# Designing a minibinder against Leptospira RuvA

A lone tyrosine stands beside a largely hydrophobic patch on our target, the N-terminal domain of the Holliday junction DNA helicase RuvA from Leptospira. We approach this site with a helical minibinder of 86 residues. All structures and binding effects here are computed, and none is measured.

Target sequence: MISGLKGILRKLEVGFVHIETGGITYEVTISFKTYLELKNLPLLKEVQLQIFHSINERGQKLFGFLTEQDKEFFKVMKGLQGIGELTALKILSFFSAEDLYRIVQSGEVKELEKIPKVKGKTSEKIFLR

Starting binder: QRFRFLRIVREEADELRRRHPGDPEILALADRMEEQAEEIAERIKDDPEKQRQANENIEKLRRAYRRGQLGFGAVLAIFVVANVIA

A model of the two together, with the target as the first chain:
């Protein structure tokens, strides 16, 4: 199980990043918020991500996070009824774990409405909806 | 039982108060947790599917809390977000 990657930023796109370490290049799925943070870095810069290694019968996927708190929120959210991996990433595209703590503690729950609501069924659950 | 999540939230809030009786931030968190659970219960009172989801989700979150994966504030935040989005 891969729980972290530290390496060279080889490629950055909306939705994924390529990190090279030890002669191996890994494709890591990321939130849009993480993309925006990494976009500010020059290519070939060293980066470090917390990794959730998703393994199922369809294959394997690496999900990357800037903080361990975001990774833990993702792991728990994706296990809930009605929330999958893409929906959990969508939530983290608008709010870090710290933001969610603050909103609940302050009672400003209306800020959660900034997350675009899902209007269709399965294929319409994307980051930016 | 359609309000099982509300009972679970109340039980955990009371336990949190017992363990931290002199901590005003934790007492306020326990109060807000119950308030949020009560608001959710009222909002979904006529939606059996969302009631079932809330009950299953709070049980999963309680297990994560008991295993030490999450603090109590994190559990509440995730429960609220799950019910806002779903």
């Amino acid at each position: 199980m891969i729980s972290g990657l530290k390496g060279i930023l080889r490629k950055l796109e909306v939705g994924f990043v390529h990190i090279e370490t030890g002669g191996i290049t890994y494709e890591v799925t990321i939130s849009f918020k993480t993309y925006l943070e990494l976009k500010n870095l020059p290519l070939l810069k060293e980066v470090q991500l917390q990794i959730f290694h998703s393994i199922n019968e369809r294959g394997q996927k690496l999900f990357g996070f800037l903080t361990e708190q975001d990774k833990e929120f993702f792991k728990v959210m994706k296990g809930l009824q009605g929330i999958g991996e893409l929906t959990a990433l969508k939530i983290l595209s608008f709010f870090s774990a710290e933001d969610l703590y603050r909103i609940v503690q302050s009672g400003e729950v209306k800020e959660l409405e900034k997350i675009p609501k899902v209007k269709g069924k399965t294929s319409e659950k994307i980051f930016l909806r | 039982q359609r309000f099982r999540f509300l009972r679970i939230v109340r039980e955990e809030a009371d336990e949190l108060r017992r363990r931290h009786p002199g901590d005003p931030e934790i007492l306020a968190l326990a109060d807000r947790m119950e308030e949020q659970a009560e608001e959710i219960a009222e909002r979904i009172k006529d939606d059996p599917e969302k009631q079932r989801q809330a009950n299953e989700n709070i049980e999963k979150l309680r297990r994560a809390y008991r295993r030490g994966q999450l603090g109590f504030g994190a559990v509440l935040a995730i429960f609220v977000v799950a019910n806002v989005i779903a």

The tyrosine is target Y101. Binder helix 4 lies against it and the adjoining patch, helix 3 meets target G79 to Q81, and helix 2 reaches target Q105. Each variant edits the working design, the best binder so far, and edits carry forward only when the variant ranks higher.

## A64→L

Binder A64, in helix 3, only grazes target V76. Leucine is predicted to be harmless, with no real gain, so alanine stays. The longer side chain does settle against V76, but this contact alone apparently adds little.

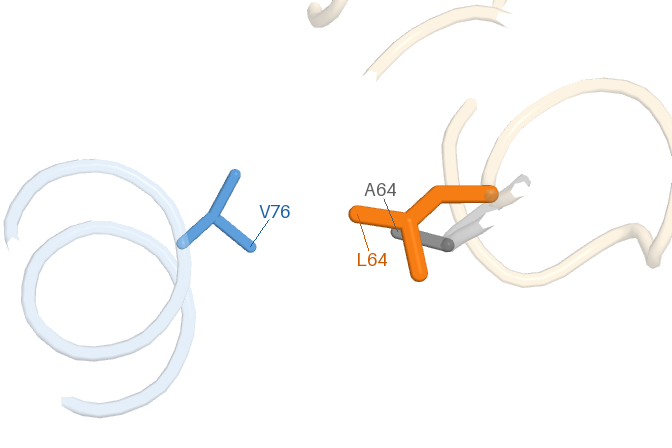
A64→L beside target V76, with the old side chain gray, the new one orange and the target blue. Here and below, any dashes link polar atoms that lie close in one sampled model; the discussion ignores those that don't recur across predictions.

## L29→R and L76→H

L29 in helix 2 brushes target Q105, while L76 in helix 4 rests on target V104. The modelled interaction gets stronger, and both edits enter the working design.

R29 now lies against Q105, H76 eases away from V104, and binder Q36 gains a hydrogen bond to the V104 backbone. Polar side chains may suit this edge of the site, though neither edit can be credited separately.

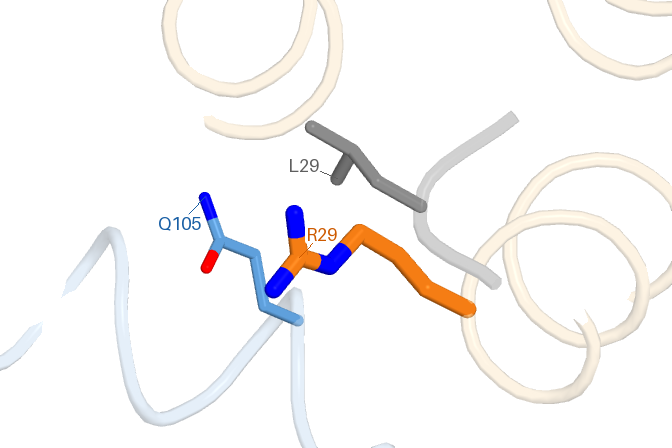
L29→R beside target Q105.

## N57→F and G73→Y

N57 in helix 3 touches target L80 and Q81 and hydrogen-bonds to the Q81 backbone. G73 in helix 4 scarcely reaches target Q105. This variant ranks far lower and yields no reliable bound structure. Phenylalanine cannot make asparagine's side-chain hydrogen bond, and either new ring might crowd the interface.

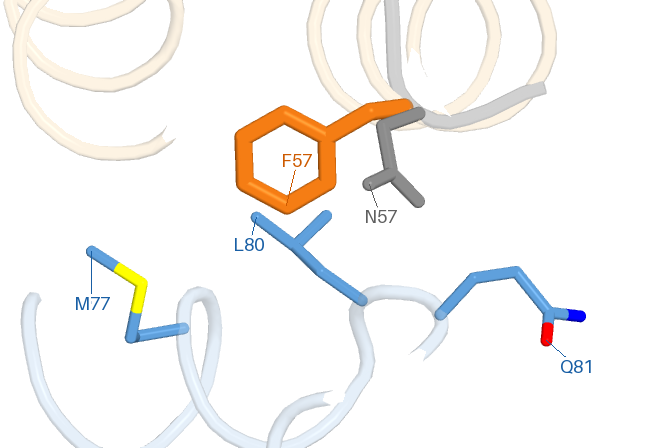
N57→F, overlaid on the earlier pose, with target M77, L80 and Q81.

## L70→S and V84→D

Binder loop residue L70 leans on target V76, and V84 in helix 4 on target L112. Predicted affinity falls sharply, and the binder's placement becomes uncertain. Both edits put polar groups against hydrophobic partners, which probably costs packing and makes shedding water harder.

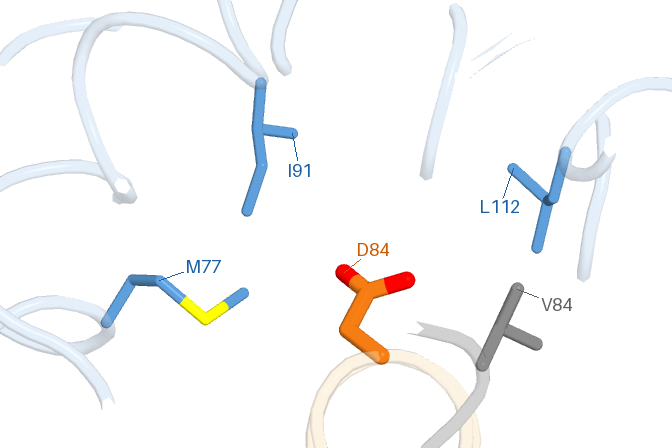
V84→D, overlaid on the earlier pose, with target M77, I91 and L112.

## Q53→A

Q53 in helix 3 sits against target Q81. Trimming it to alanine is predicted to boost binding, and the edit is kept.

A53 still touches Q81. Farther away, binder V84 gains contact with target E113 and a backbone hydrogen bond to target K117, while binder A74 trades target Y101 for F73. The smaller residue may let the binder seat differently, but the local contacts do not explain the gain.

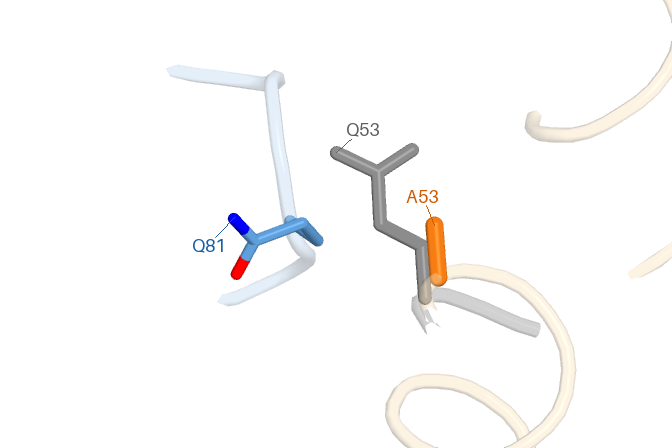
Q53→A beside target Q81.

## Q69→W and A74→M

Binder Q69, in a loop, hydrogen-bonds to target E72 and touches target V76. A74 in helix 4 meets target F73. Together the edits are predicted to be very harmful. W69 finds no lasting partner, and M74 lies against target A97 and Y101 instead of F73. The lost hydrogen bond, the added bulk or both could be responsible.

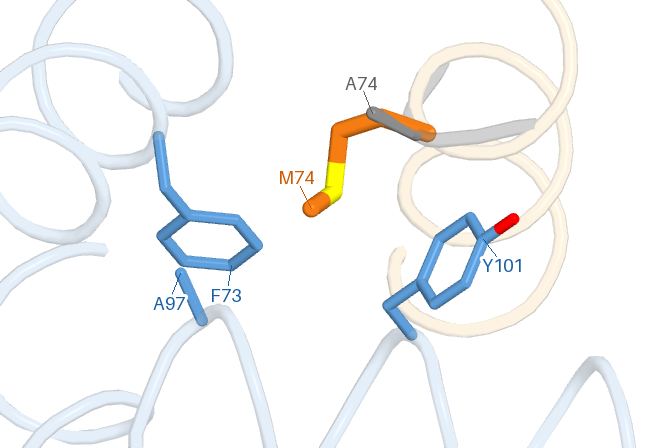
A74→M with target F73, A97 and Y101.

## A74→G and V80→P

Within helix 4, A74 contacts target F73, and V80 contacts target V104 and V109. The variant ranks far lower, with no dependable docking geometry. Glycine adds flexibility and proline removes a backbone hydrogen-bond donor, so the helix itself probably suffers.

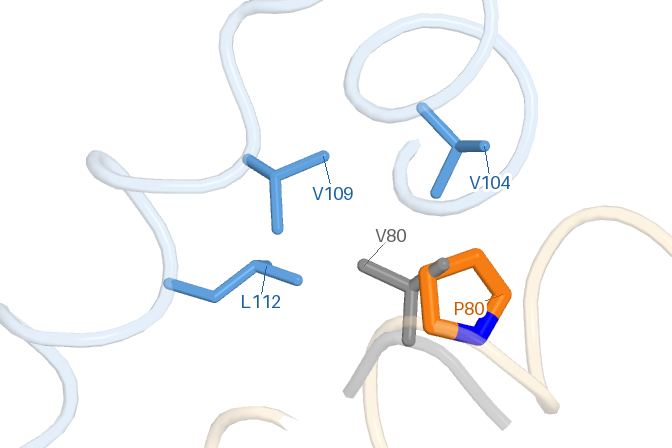
V80→P with target V104, V109 and L112.

## Q69→Y and V81→T

Binder Q69 engages target E72 and V76, while V81 in helix 4 nestles among target I91, L100 and L112. The modelled interaction gets much weaker.

Y69 makes no steady contact, and T81 touches target M77 and I91. Threonine resembles valine in shape, but its hydroxyl may be costly to bury. Losing the bond to E72 is another plausible cause.

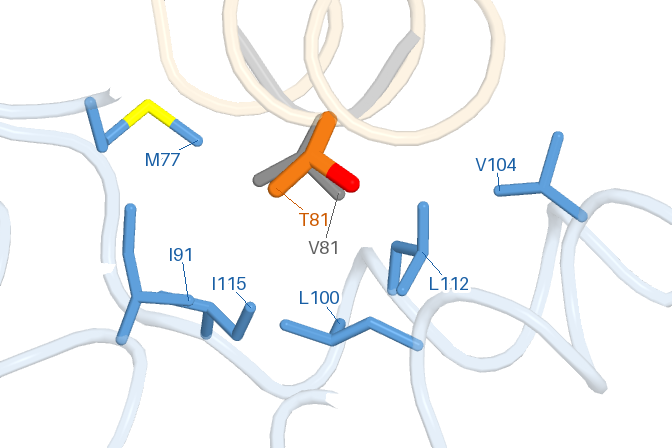
V81→T with target M77, I91, L100 and L112.

## V81→K

Here V81 changes alone, amid the same target residues, I91, L100 and L112. Lysine is predicted to diminish binding greatly, and no trustworthy complex emerges. A long, charged side chain probably cannot be accommodated in this hydrophobic pocket.

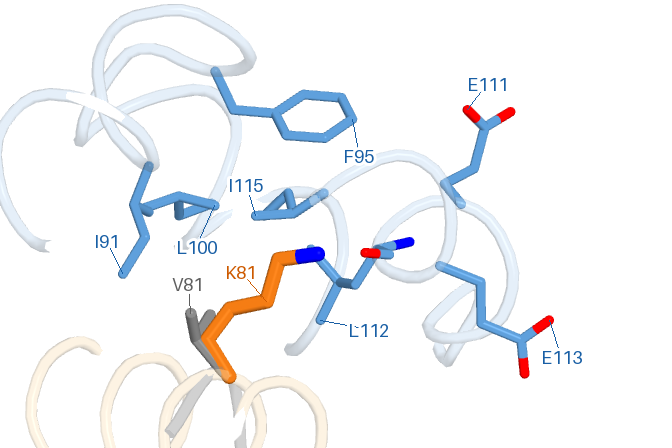
V81→K, overlaid on the earlier pose, with target I91, L100 and L112.

## R29→K

R29 in helix 2 rests against target Q105. With lysine, predicted affinity is essentially unchanged, so arginine remains. K29 keeps that contact and adds a hydrogen bond to target Y101. Either long, positive side chain seems adequate, perhaps because the extra bond merely replaces one with water.

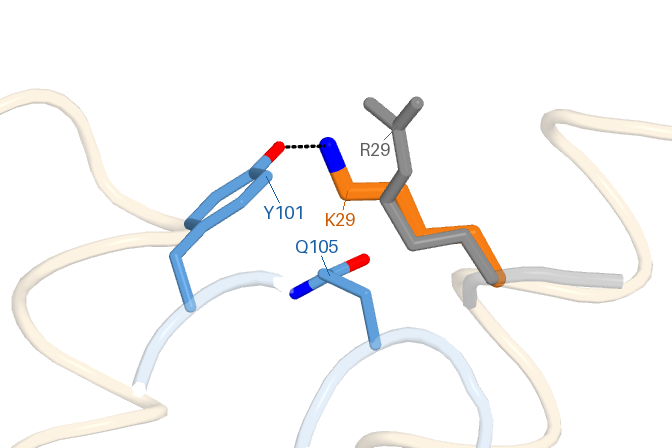
R29→K with target Y101 and Q105.

## A82→K and V84→I

Late in helix 4, A82 skims target L80 and I83. V84 touches target L112 and E113, and its backbone bonds to target K117. The variant ranks about level and is not adopted.

K82 presses against L80 and I83 and hydrogen-bonds to the target Q81 backbone, while I84 adds target V109. Binder N57 loses its packing against Q81, so gains and losses may cancel.

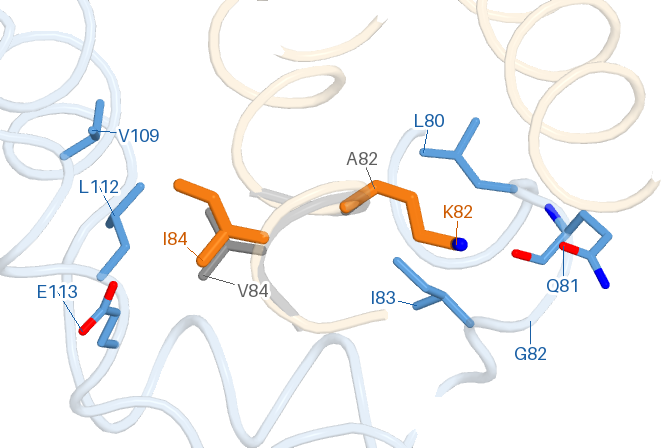
A82→K and V84→I with target L80, Q81, I83, V109, L112 and E113.

## R32→S and E56→M

R32 in helix 2 hydrogen-bonds to the backbone of target Q105, and E56 in helix 3 lightly touches target Q81. Predicted affinity falls steeply. M56 fits against Q81, but S32 has no stable contact, and binder V84 loses target E113 and K117. Serine is probably too short to replace arginine, although methionine may share the blame.

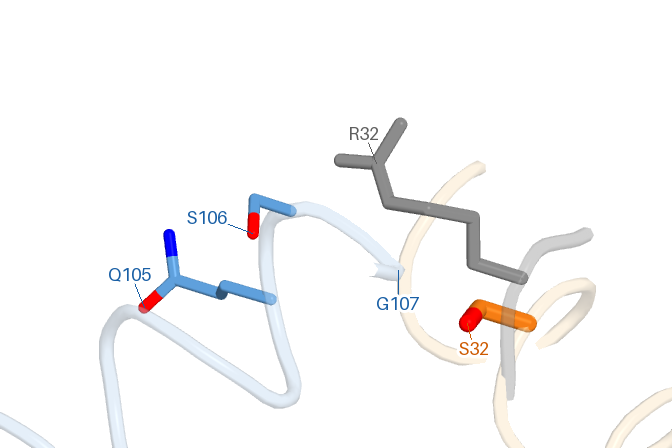
R32→S with target Q105, S106 and G107.

## A77→N

A77 in helix 4 sits against target V104. The edit is predicted to be harmful. N77 reaches target Y101 as well as V104, but binder A74 loses target F73 and binder V81 loses target L112. A larger, polar residue here seems to disturb packing along the helix.

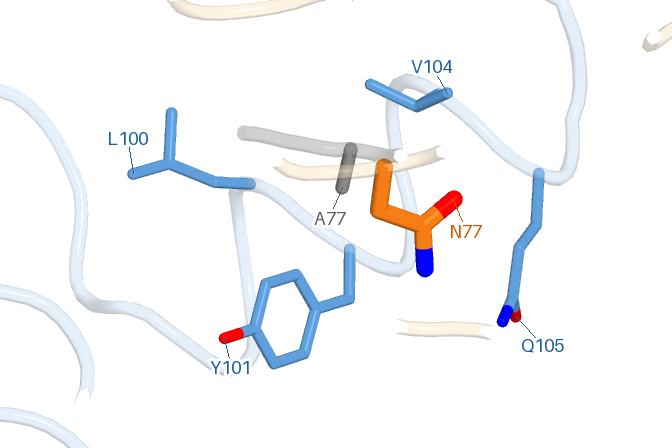
A77→N with target L100, Y101, V104 and Q105.

## R29→K and I85→K

Binder R29 touches target Q105. I85, near the end of helix 4, lies among target I83, I91, I115 and V118 and shares a backbone hydrogen bond with V118. The variant ranks far lower and cannot be placed with confidence. Since R29→K alone is predicted to be harmless, the likely cause is the charge that K85 brings into a hydrophobic cluster.

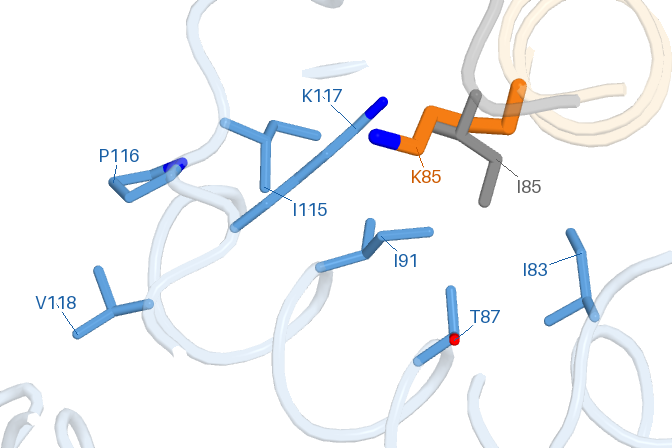
I85→K with target I83, I91, I115 and V118.

## I78→L

I78 in helix 4 contacts target F73, V76 and M77. With leucine, the modelled interaction gets weaker. L78 keeps the same partners, so the local contacts offer no explanation. Binder V84 does lose target E113 and K117, suggesting that different branching shifts the helix.

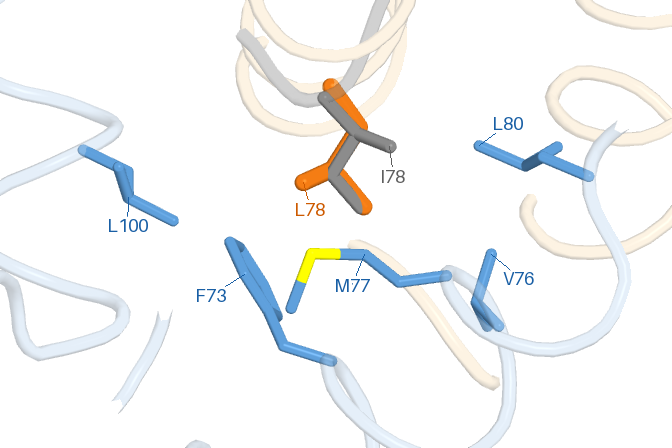
I78→L with target F73, V76 and M77.

## R32→Q and A77→L

Binder R32 bonds to the target Q105 backbone, and binder A77 touches target V104. This pair is predicted to diminish binding substantially.

Q32 bonds to the backbones of V104 and Q105, and L77 reaches target F73, L100, Y101 and V104. Yet binder A74 and V84 lose contacts, as they do with N77. Bulk at position 77 may wedge the helix out of place, though Q32 could also contribute.

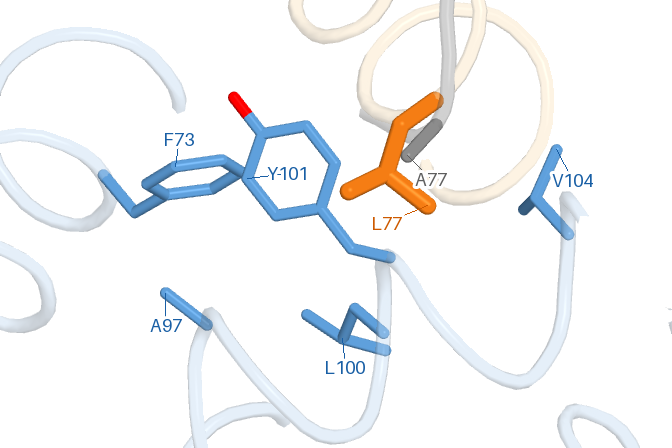
A77→L with target F73, L100, Y101 and V104.

## A64→L and G73→R

A64 in helix 3 grazes target V76, and G73 in helix 4 has only glancing contact with target Y101 and Q105. Predicted affinity rises, and both edits join the working design.

L64 rests on V76. R73 forms a salt bridge with target E98, lies along Y101 and hydrogen-bonds to Q105. Arginine's long chain and charged tip suit that mixed surface. The neutral result for A64→L points toward R73, but it comes from an earlier design, and the two edits may cooperate.

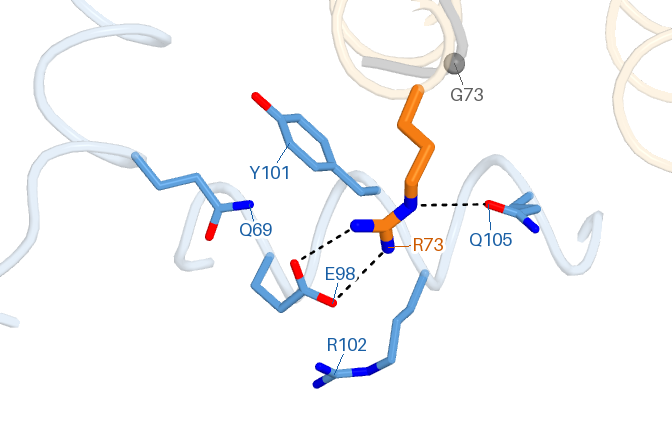
G73→R with target E98, Y101 and Q105.

## A53→Q and H76→R

A53 in helix 3 now only brushes target Q81, while H76 in helix 4 leans on target V104. The combination is predicted to be strongly harmful.

Q53 regains fuller contact with Q81, and R76 adds a hydrogen bond to the V104 backbone, but binder E56 loses its bond to Q81. Reversing the helpful Q53→A plausibly contributes, while the effect of R76 remains unresolved.

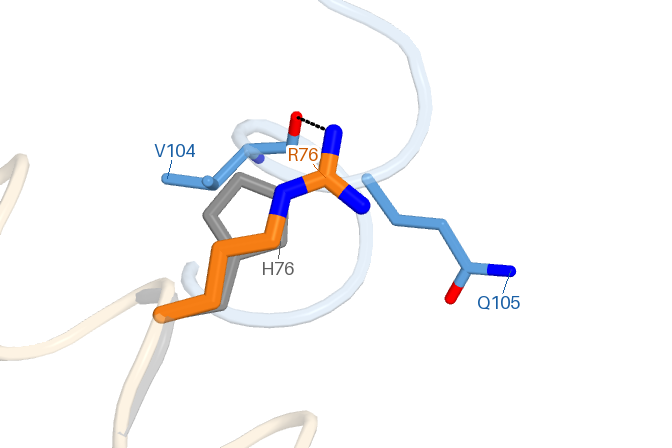
H76→R with target V104 and Q105.

## The resulting design

The best design carries L29→R, Q53→A, A64→L, G73→R and L76→H. It ranks far higher than the start, and its interface is predicted with confidence.

Final binder: QRFRFLRIVREEADELRRRHPGDPEILARADRMEEQAEEIAERIKDDPEKQRAANENIEKLRRLYRRGQLGFRAVHAIFVVANVIA

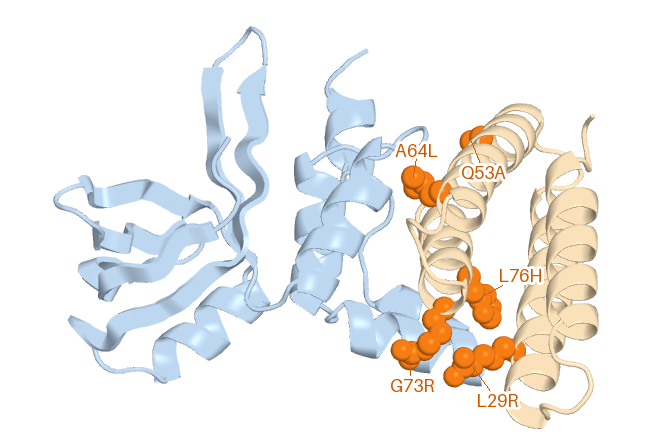
The final complex, with the target pale blue, the binder pale orange and side chains that differ from the start as orange spheres.

## What this target wants

The predictions favor an intact helix 4 with a closely fitted hydrophobic face. Binder I78 covers target F73, V76 and M77, where even leucine does less well. Binder V81 and I85 need nonpolar side chains for the pocket around target I91. Binder position 77 does best as alanine, and A74, V80, V84 and loop residue L70 look worth preserving, though they are tested only in paired edits.

Around that core, the models favor polar side chains with reach: binder R73 toward target E98 and Y101, arginine or lysine at binder 29, and binder R32 and N57 bonding to the target backbone. Alanine is preferred to glutamine at binder 53.

The predictions argue against charge in the core, helix-breaking residues and extra bulk where helix 4 lies close to the target. Judge each new contact across the whole interface, because a local gain often comes with losses elsewhere.